Designing a minibinder against a DUF7768 domain-containing protein

The target is a DUF7768 domain-containing protein from Bacillota.

Target sequence: MLITNAKYLKKIVKENSRIYVCSPLSAHTKGGIQLNMLSARDKCNYLNGMFKDTNVKVWASHSYLPMFLDDNVLSERELAIKFGMELLSISDILYVFGDKISSGMKNEIMYAISNNIPIVYESNVKHKLFKFLKEE

Starting binder: VTEEQKKEAREYVERAVKRTEEEYGFTRSGSAVALDELFAYLEDNDLTKEEIKLYMEAFIEVRQERRAAQ

The predicted pose of the binder on its target:
Amino acid sequence: MLITNAKYLKKIVKENSRIYVCSPLSAHTKGGIQLNMLSARDKCNYLNGMFKDTNVKVWASHSYLPMFLDDNVLSERELAIKFGMELLSISDILYVFGDKISSGMKNEIMYAISNNIPIVYESNVKHKLFKFLKEE
Amino acid sequence: VTEEQKKEAREYVERAVKRTEEEYGFTRSGSAVALDELFAYLEDNDLTKEEIKLYMEAFIEVRQERRAAQ
Repeated sequence: MLITNAKYLKKIVKENSRIYVCSPLSAHTKGGIQLNMLSARDKCNYLNGMFKDTNVKVWASHSYLPMFLDDNVLSERELAIKFGMELLSISDILYVFGDKISSGMKNEIMYAISNNIPIVYESNVKHKLFKFLKEE
Repeated sequence: VTEEQKKEAREYVERAVKRTEEEYGFTRSGSAVALDELFAYLEDNDLTKEEIKLYMEAFIEVRQERRAAQ
């Protein structure tokens, strides 16, 4: 099971890799949720730019599913979570960033570990990620 | 939402998954092609939110069935 810093991302990405972006969504305010969604979209854009001459695909449930679904409707939020897990199940790399490890992120990280999907993390989340992993 | 709409969504997803499986095998890469085709379809057609939900639900269901059949 590979867990490494995102600075080594280019060493593990292959021509057709699919990168799933794992970051916080929930916040106490709608503004905070919107900021989290924009952060995920910005990261997808950054990664797409990094791999622009390849068939690498980057996705985040936070940035694409709200185009179709309302997170404020329980049934639609539940569908988005289930569909997000299908996206992760066909992904090659879990890319973790943000200022915390939310409950949704914990589920994604544990899925990746159980399925031998490499995890890369940005330095800002390293401490919280390894604290979570130590606690099981 | 009608039974015809449910059937249409299910049949579309089944065809996309089967075609990609025949071409690429039951692999992560093949499944990703089916997903890309689904997203393109959802974006390019004037589907209602309720219709889009049927396609997303169908994709989940078909994927679960395919995993169970392996």

Every structure and every effect on binding described here is a computed prediction, not a measurement.

1. With tyrosine in place of Ile52 and lysine in place of Gln64, the binder matches the starting design in predicted binding. Tyr52 rests on target Phe68 as isoleucine does, position 64 gives up a marginal contact with target Glu86, and binder Met56 reaches target Leu65. The starting design remains the running best.

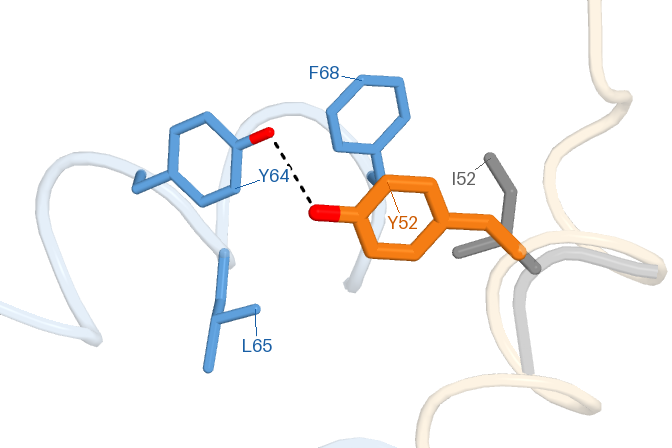
Tyrosine (orange) in place of binder Ile52 (gray), with target Tyr64, Leu65 and Phe68 in blue. The close-ups each come from a single predicted structure, whose polar contacts are dashed; only those that persist from model to model count as bonds in the text.

2. Judged against the running best, the variant with tyrosine in place of Ala32 has a looser predicted hold. The ring adds contacts with target Lys57 and Trp59, but binder Asp36 loses its salt bridge to target Arg18. The bulk may crowd that charge pair apart.

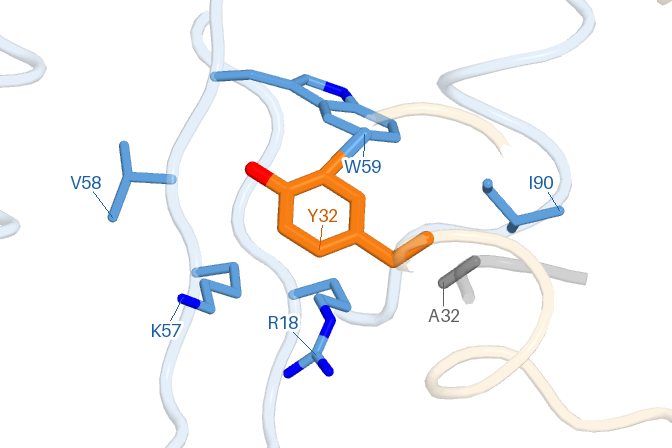
Tyrosine in place of Ala32, with target Arg18, Lys57 and Trp59.

3. Glutamine in place of Lys49 weakens predicted binding. Lysine lies against target Glu76 and forms a salt bridge with it, whereas glutamine hydrogen-bonds to the backbone of target Phe68. The neutral bond seems a poor substitute for the charge pair.

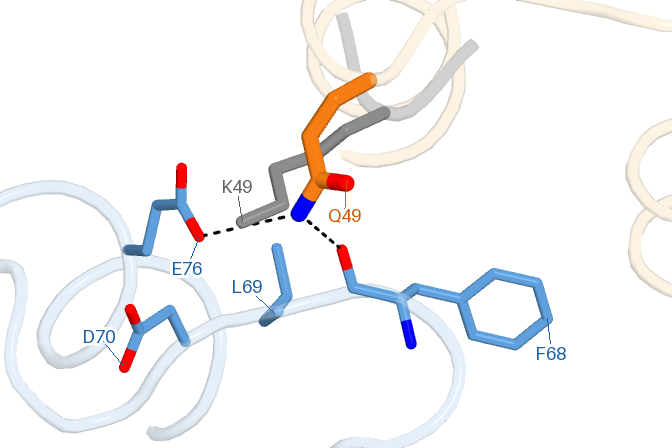
Glutamine in place of Lys49, with target Phe68 and Glu76.

4. Were the binder to take alanine in place of Leu35, the expected result would be improved binding. Leucine touches target Trp59, Phe83, Leu87 and Ile90, while alanine keeps only Trp59. Fewer contacts do not explain a gain, though a smaller side chain may let the helix settle more comfortably. This swap is carried forward.

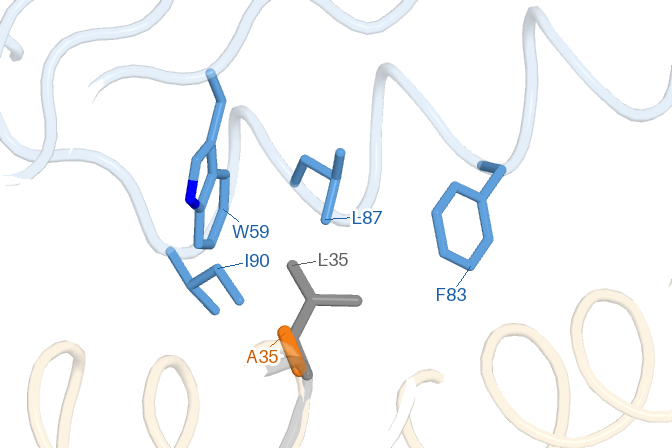
Alanine in place of Leu35, with target Trp59, Phe83, Leu87 and Ile90.

5. Between the running best and a variant with aspartate in place of Leu42 and methionine in place of Glu57, the better predicted binder is by far the running best. Position 42 only grazes target Phe68 either way, and position 57 draws back from target Leu79. Binder Asp36 and Phe39 lose target Lys57 and Leu87, respectively. A charge near a hydrophobic surface may be costly, but the swaps' effects cannot be separated.

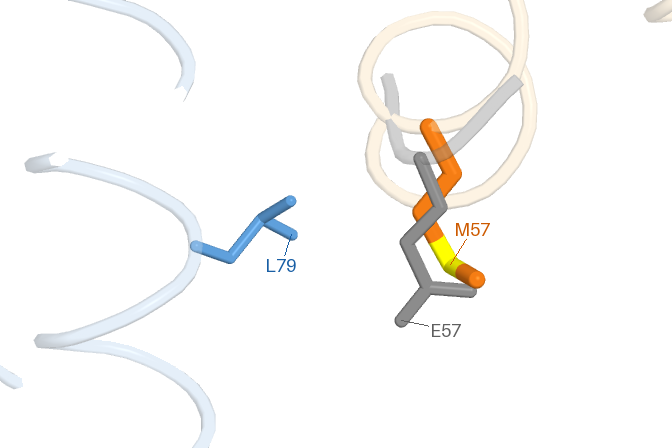
Methionine in place of Glu57, with target Leu79.

6. If valine is introduced in place of Ser31, binding is predicted to weaken greatly. Both residues sit against target Ile90, but the salt bridge from binder Asp36 to target Lys57 disappears. Branched valine may fit this part of the second helix poorly, although the contacts hardly explain so large a loss.

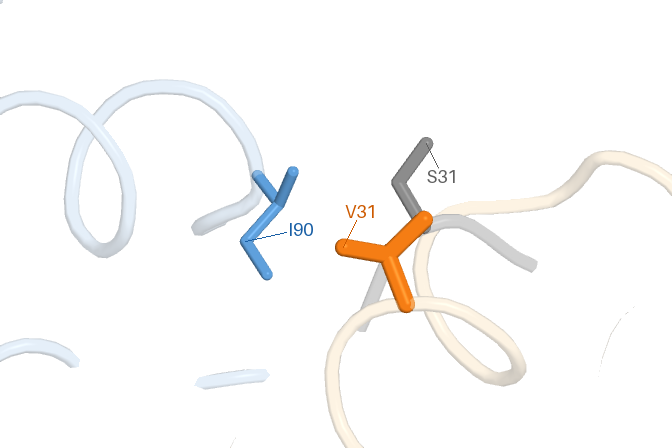
Valine in place of Ser31, with target Ile90.

7. Carrying glutamate in place of Arg28 and leucine in place of Met56, the binder underperforms the running best in modelled binding. Leu56 keeps methionine's hydrophobic partners. Glu28 still meets target Ile90 but lacks the hydrogen bond to the backbone of target Ser91. That points toward the charge reversal without isolating it.

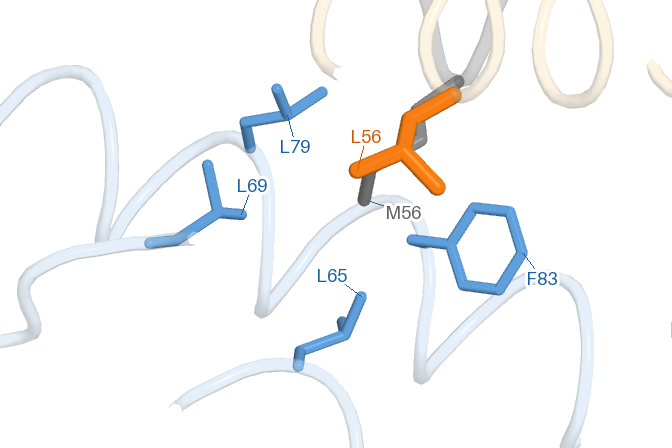
Leucine in place of Met56, with target Leu65, Leu69, Leu79 and Phe83.

8. With threonine in place of Asp36 and asparagine in place of Glu57, the predicted hold is looser than that of the running best. The salt bridges to target Arg18 and Lys57 vanish, and Asn57 scarcely reaches target Leu79. Either loss could contribute.

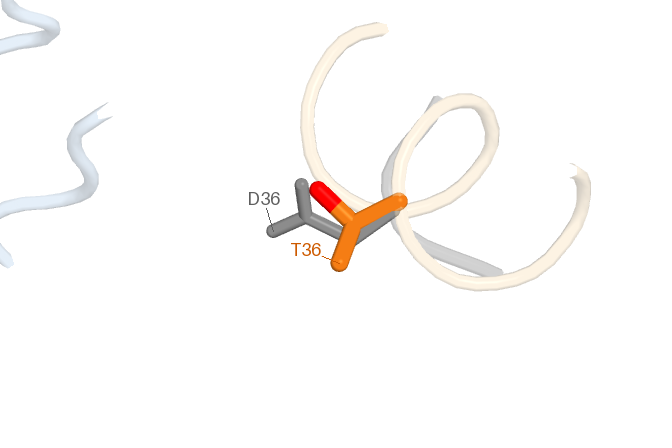
Threonine in place of Asp36, with the old binder overlaid on the new pose.

9. Aspartate in place of both Ser29 and Glu57 weakens computed binding. Asp29 gains a hydrogen bond to target Asn16, while Asp57, a carbon shorter than glutamate, nearly loses target Leu79. A new hydrogen bond evidently does not guarantee a net gain.

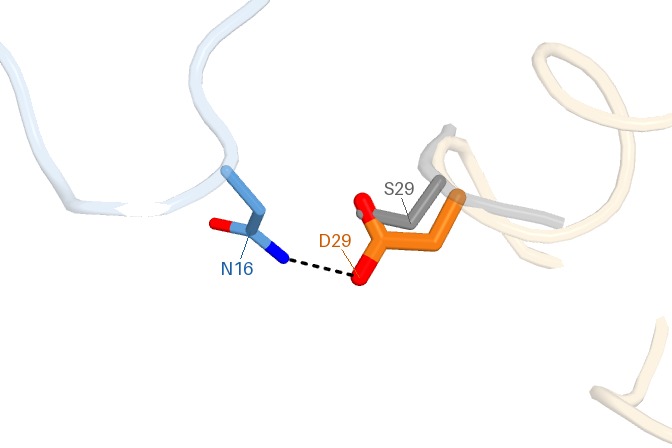
Aspartate in place of Ser29, with target Asn16.

10. Were the binder to take tyrosine in place of Arg63, the result would be a large loss of predicted binding. Arginine lies along target Glu86 and pairs with its charge, whereas neutral tyrosine only brushes it. Binder Asp36 also parts from target Lys57. The broken salt bridges are the likely cause.

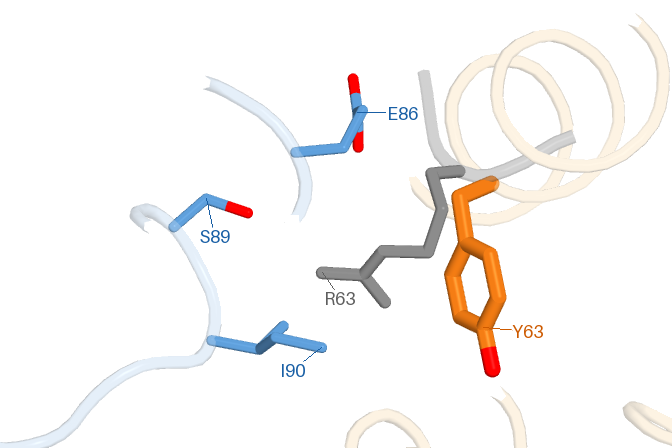
Tyrosine in place of Arg63, with target Glu86, Ser89 and Ile90.

11. Of the running best and a variant with tyrosine in place of Met56 and phenylalanine in place of Arg63, the running best is expected to bind far better. Tyr56 trades target Leu65 and Leu69 for Phe68, Phe63 cannot form a salt bridge to target Glu86, and binder Leu38 leaves target Phe83. New contacts, including those from binder Phe59 and Gln64 to target Glu86, apparently fail to compensate.

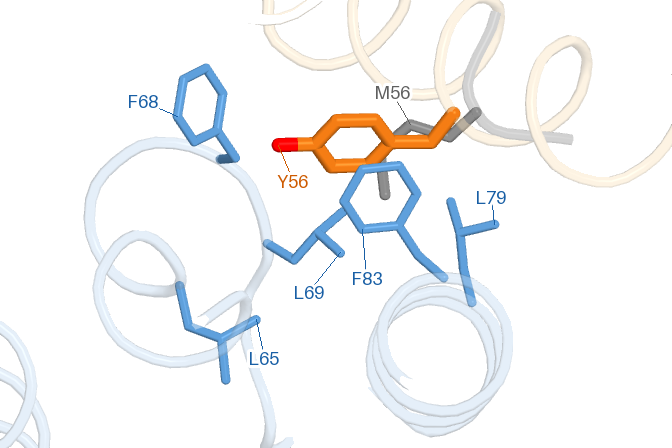
Tyrosine in place of Met56, with target Leu65, Phe68, Leu69, Leu79 and Phe83.

12. If lysine is introduced in place of Arg28, binding is predicted to improve. Lysine keeps the positive charge, the contact with target Ile90 and the hydrogen bond to the backbone of target Ser91, so the contacts leave the gain unexplained. Lys28 joins Ala35 in the running best.

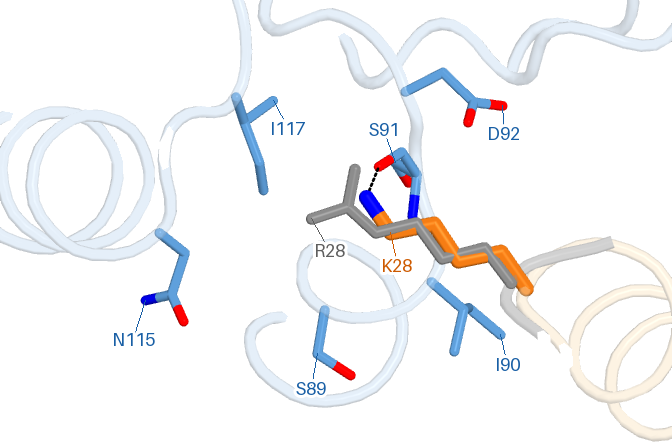
Lysine in place of Arg28, with target Ile90, Ser91 and Asp92.

13. The binder with phenylalanine in place of Lys28 falls far short of the running best in predicted binding. The ring spreads over target Arg18, Lys57, Leu87, Ile90 and Ser91 but cannot make the backbone hydrogen bond. Binder Ser31 loses target Ile90, binder Asp36 loses target Arg18, and binder Phe39 shifts from target Leu87 to Leu65 and Phe68. The ring seems to win its contacts at its neighbours' expense.

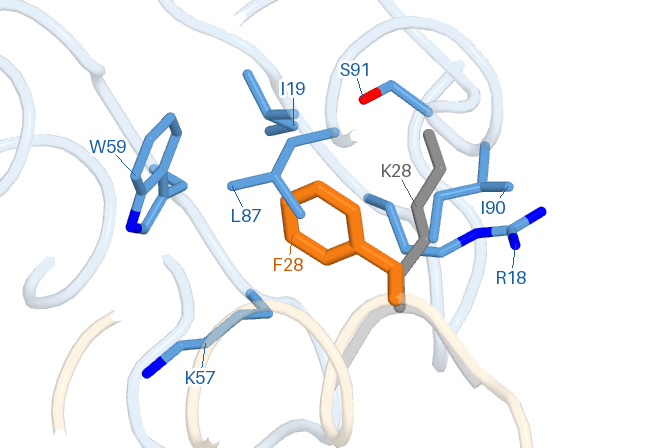
Phenylalanine in place of Lys28, the old binder overlaid on the new pose, with target Arg18, Lys57, Ile90 and Ser91.

14. Judged against the running best, lysine in place of Phe59 gives a looser modelled hold. Either side chain touches target Phe83, but binder Arg63 lets go of target Glu86, which seems to outweigh a new salt bridge from binder Lys28 to target Asp92. An added positive charge one helical turn from Arg63 may push it aside.

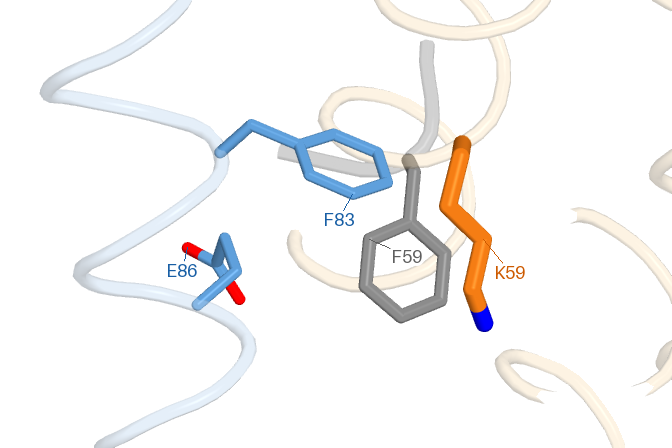
Lysine in place of Phe59, with target Phe83 and Glu86.

15. Glycine in place of Ala34 weakens predicted binding. Neither residue has a lasting contact with the target, and binder Arg63 even gains a hydrogen bond to target Ser89. The contacts offer no explanation, but flexible glycine may destabilize the second helix.

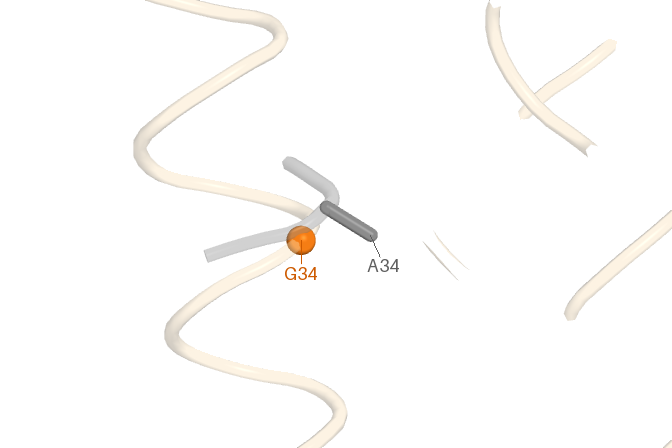
Glycine in place of binder Ala34.

16. Were the binder to take lysine in place of Arg15 and leucine in place of Ala35, a loss of binding would be expected. Position 15, in the first helix, does not engage the target. Leu35 regains target Phe83, Leu87 and Ile90, and binder Arg63 bonds to target Ser89. Although the swaps come together, the result agrees with variant 4 in favoring alanine at position 35.

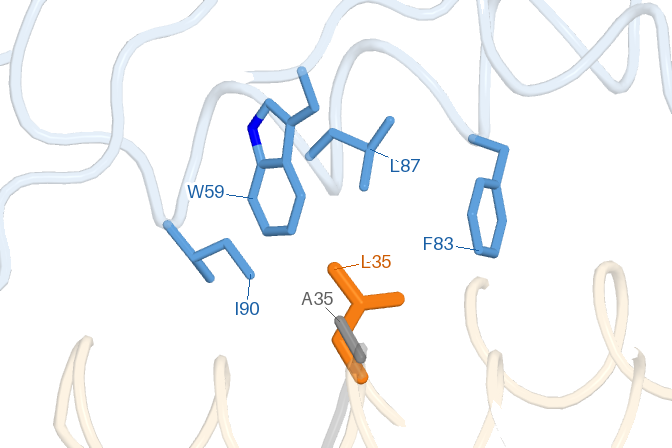
Leucine in place of Ala35, with target Trp59, Phe83, Leu87 and Ile90.

17. Between the running best and a variant with methionine in place of Ile52 and leucine in place of Met56, the better predicted binder is the variant. Met52 stays on target Phe68. Leu56 exchanges target Leu69 for Leu65 and Phe68 while keeping Leu79 and Phe83, and binder Ala32 reaches target Trp59. The pair may fit this hydrophobic patch more snugly, though neither swap can take sole credit. Both are carried forward.

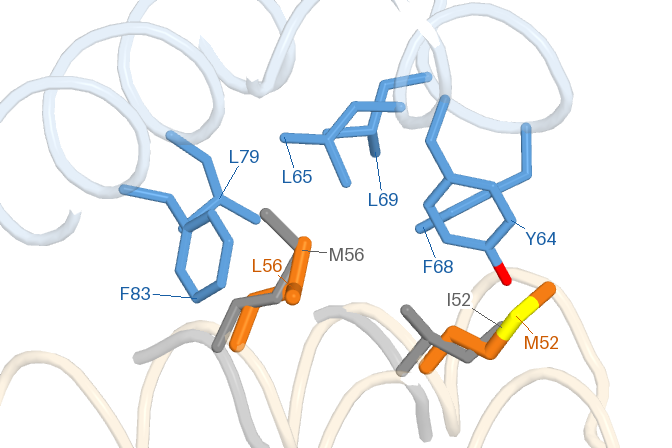
Methionine in place of Ile52 and leucine in place of Met56, with target Leu65, Phe68, Leu79 and Phe83.

18. If alanine is introduced in place of Asp36 and valine in place of Leu56, predicted binding drops sharply. Ala36 forfeits the salt bridges to target Arg18 and Lys57, and the shorter Val56 no longer reaches target Leu65. Both losses may matter, despite added contacts elsewhere with target Arg18 and Phe68.

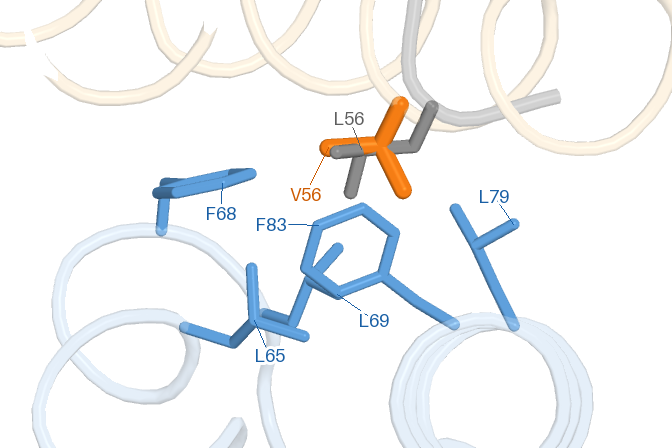
Valine in place of Leu56, with target Leu65, Phe68, Leu79 and Phe83.

19. Carrying phenylalanine in place of Leu38, the binder greatly underperforms the running best in computed binding. Position 38 still meets target Phe83, and binder Lys28 gains a salt bridge to target Asp92, but binder Ala32 and Leu56 lose target Trp59 and Phe68, respectively. The larger ring may prop the surfaces apart.

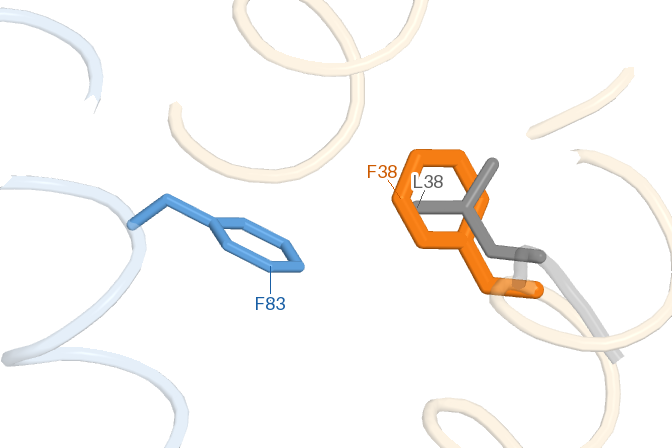
Phenylalanine in place of Leu38, with target Phe83.

The best design overall is variant 17, which carries Lys28, Ala35, Met52 and Leu56. It is predicted to bind far better than the starting design, and its interface is modelled with confidence.

Final binder: VTEEQKKEAREYVERAVKRTEEEYGFTKSGSAVAADELFAYLEDNDLTKEEMKLYLEAFIEVRQERRAAQ

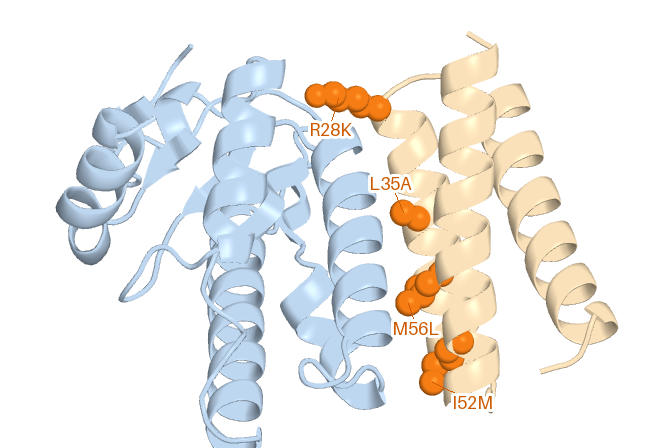
The final complex, with the target pale blue, the binder pale orange and side chains that differ from the start as orange spheres.

The predictions favor a hydrophobic centre on the binder's second and third helices. Leu38, Phe39, Leu56, Phe59 and Ile60 gather around target Phe83, while Met52 and Leu56 cover target Phe68. Small side chains are preferred nearby: serine at 31 against target Ile90, and alanine at 32 and 35 against target Trp59.

Around this centre, they favor complementary polar groups: binder Asp36 for target Arg18 and Lys57, binder Lys49 for target Glu76, binder Arg63 for target Glu86, and binder Lys28 for the backbone of target Ser91. Binder Lys53 and Arg67 also form salt bridges, though no variant tests them.

The predictions argue against removing the tested charges, placing aromatic rings at binder positions 28, 32, 38 or 63, enlarging 31 or 35, and putting lysine at 59 or glycine at 34. On this target, they tend to favor a side chain that preserves its neighbours' contacts over one that simply touches more.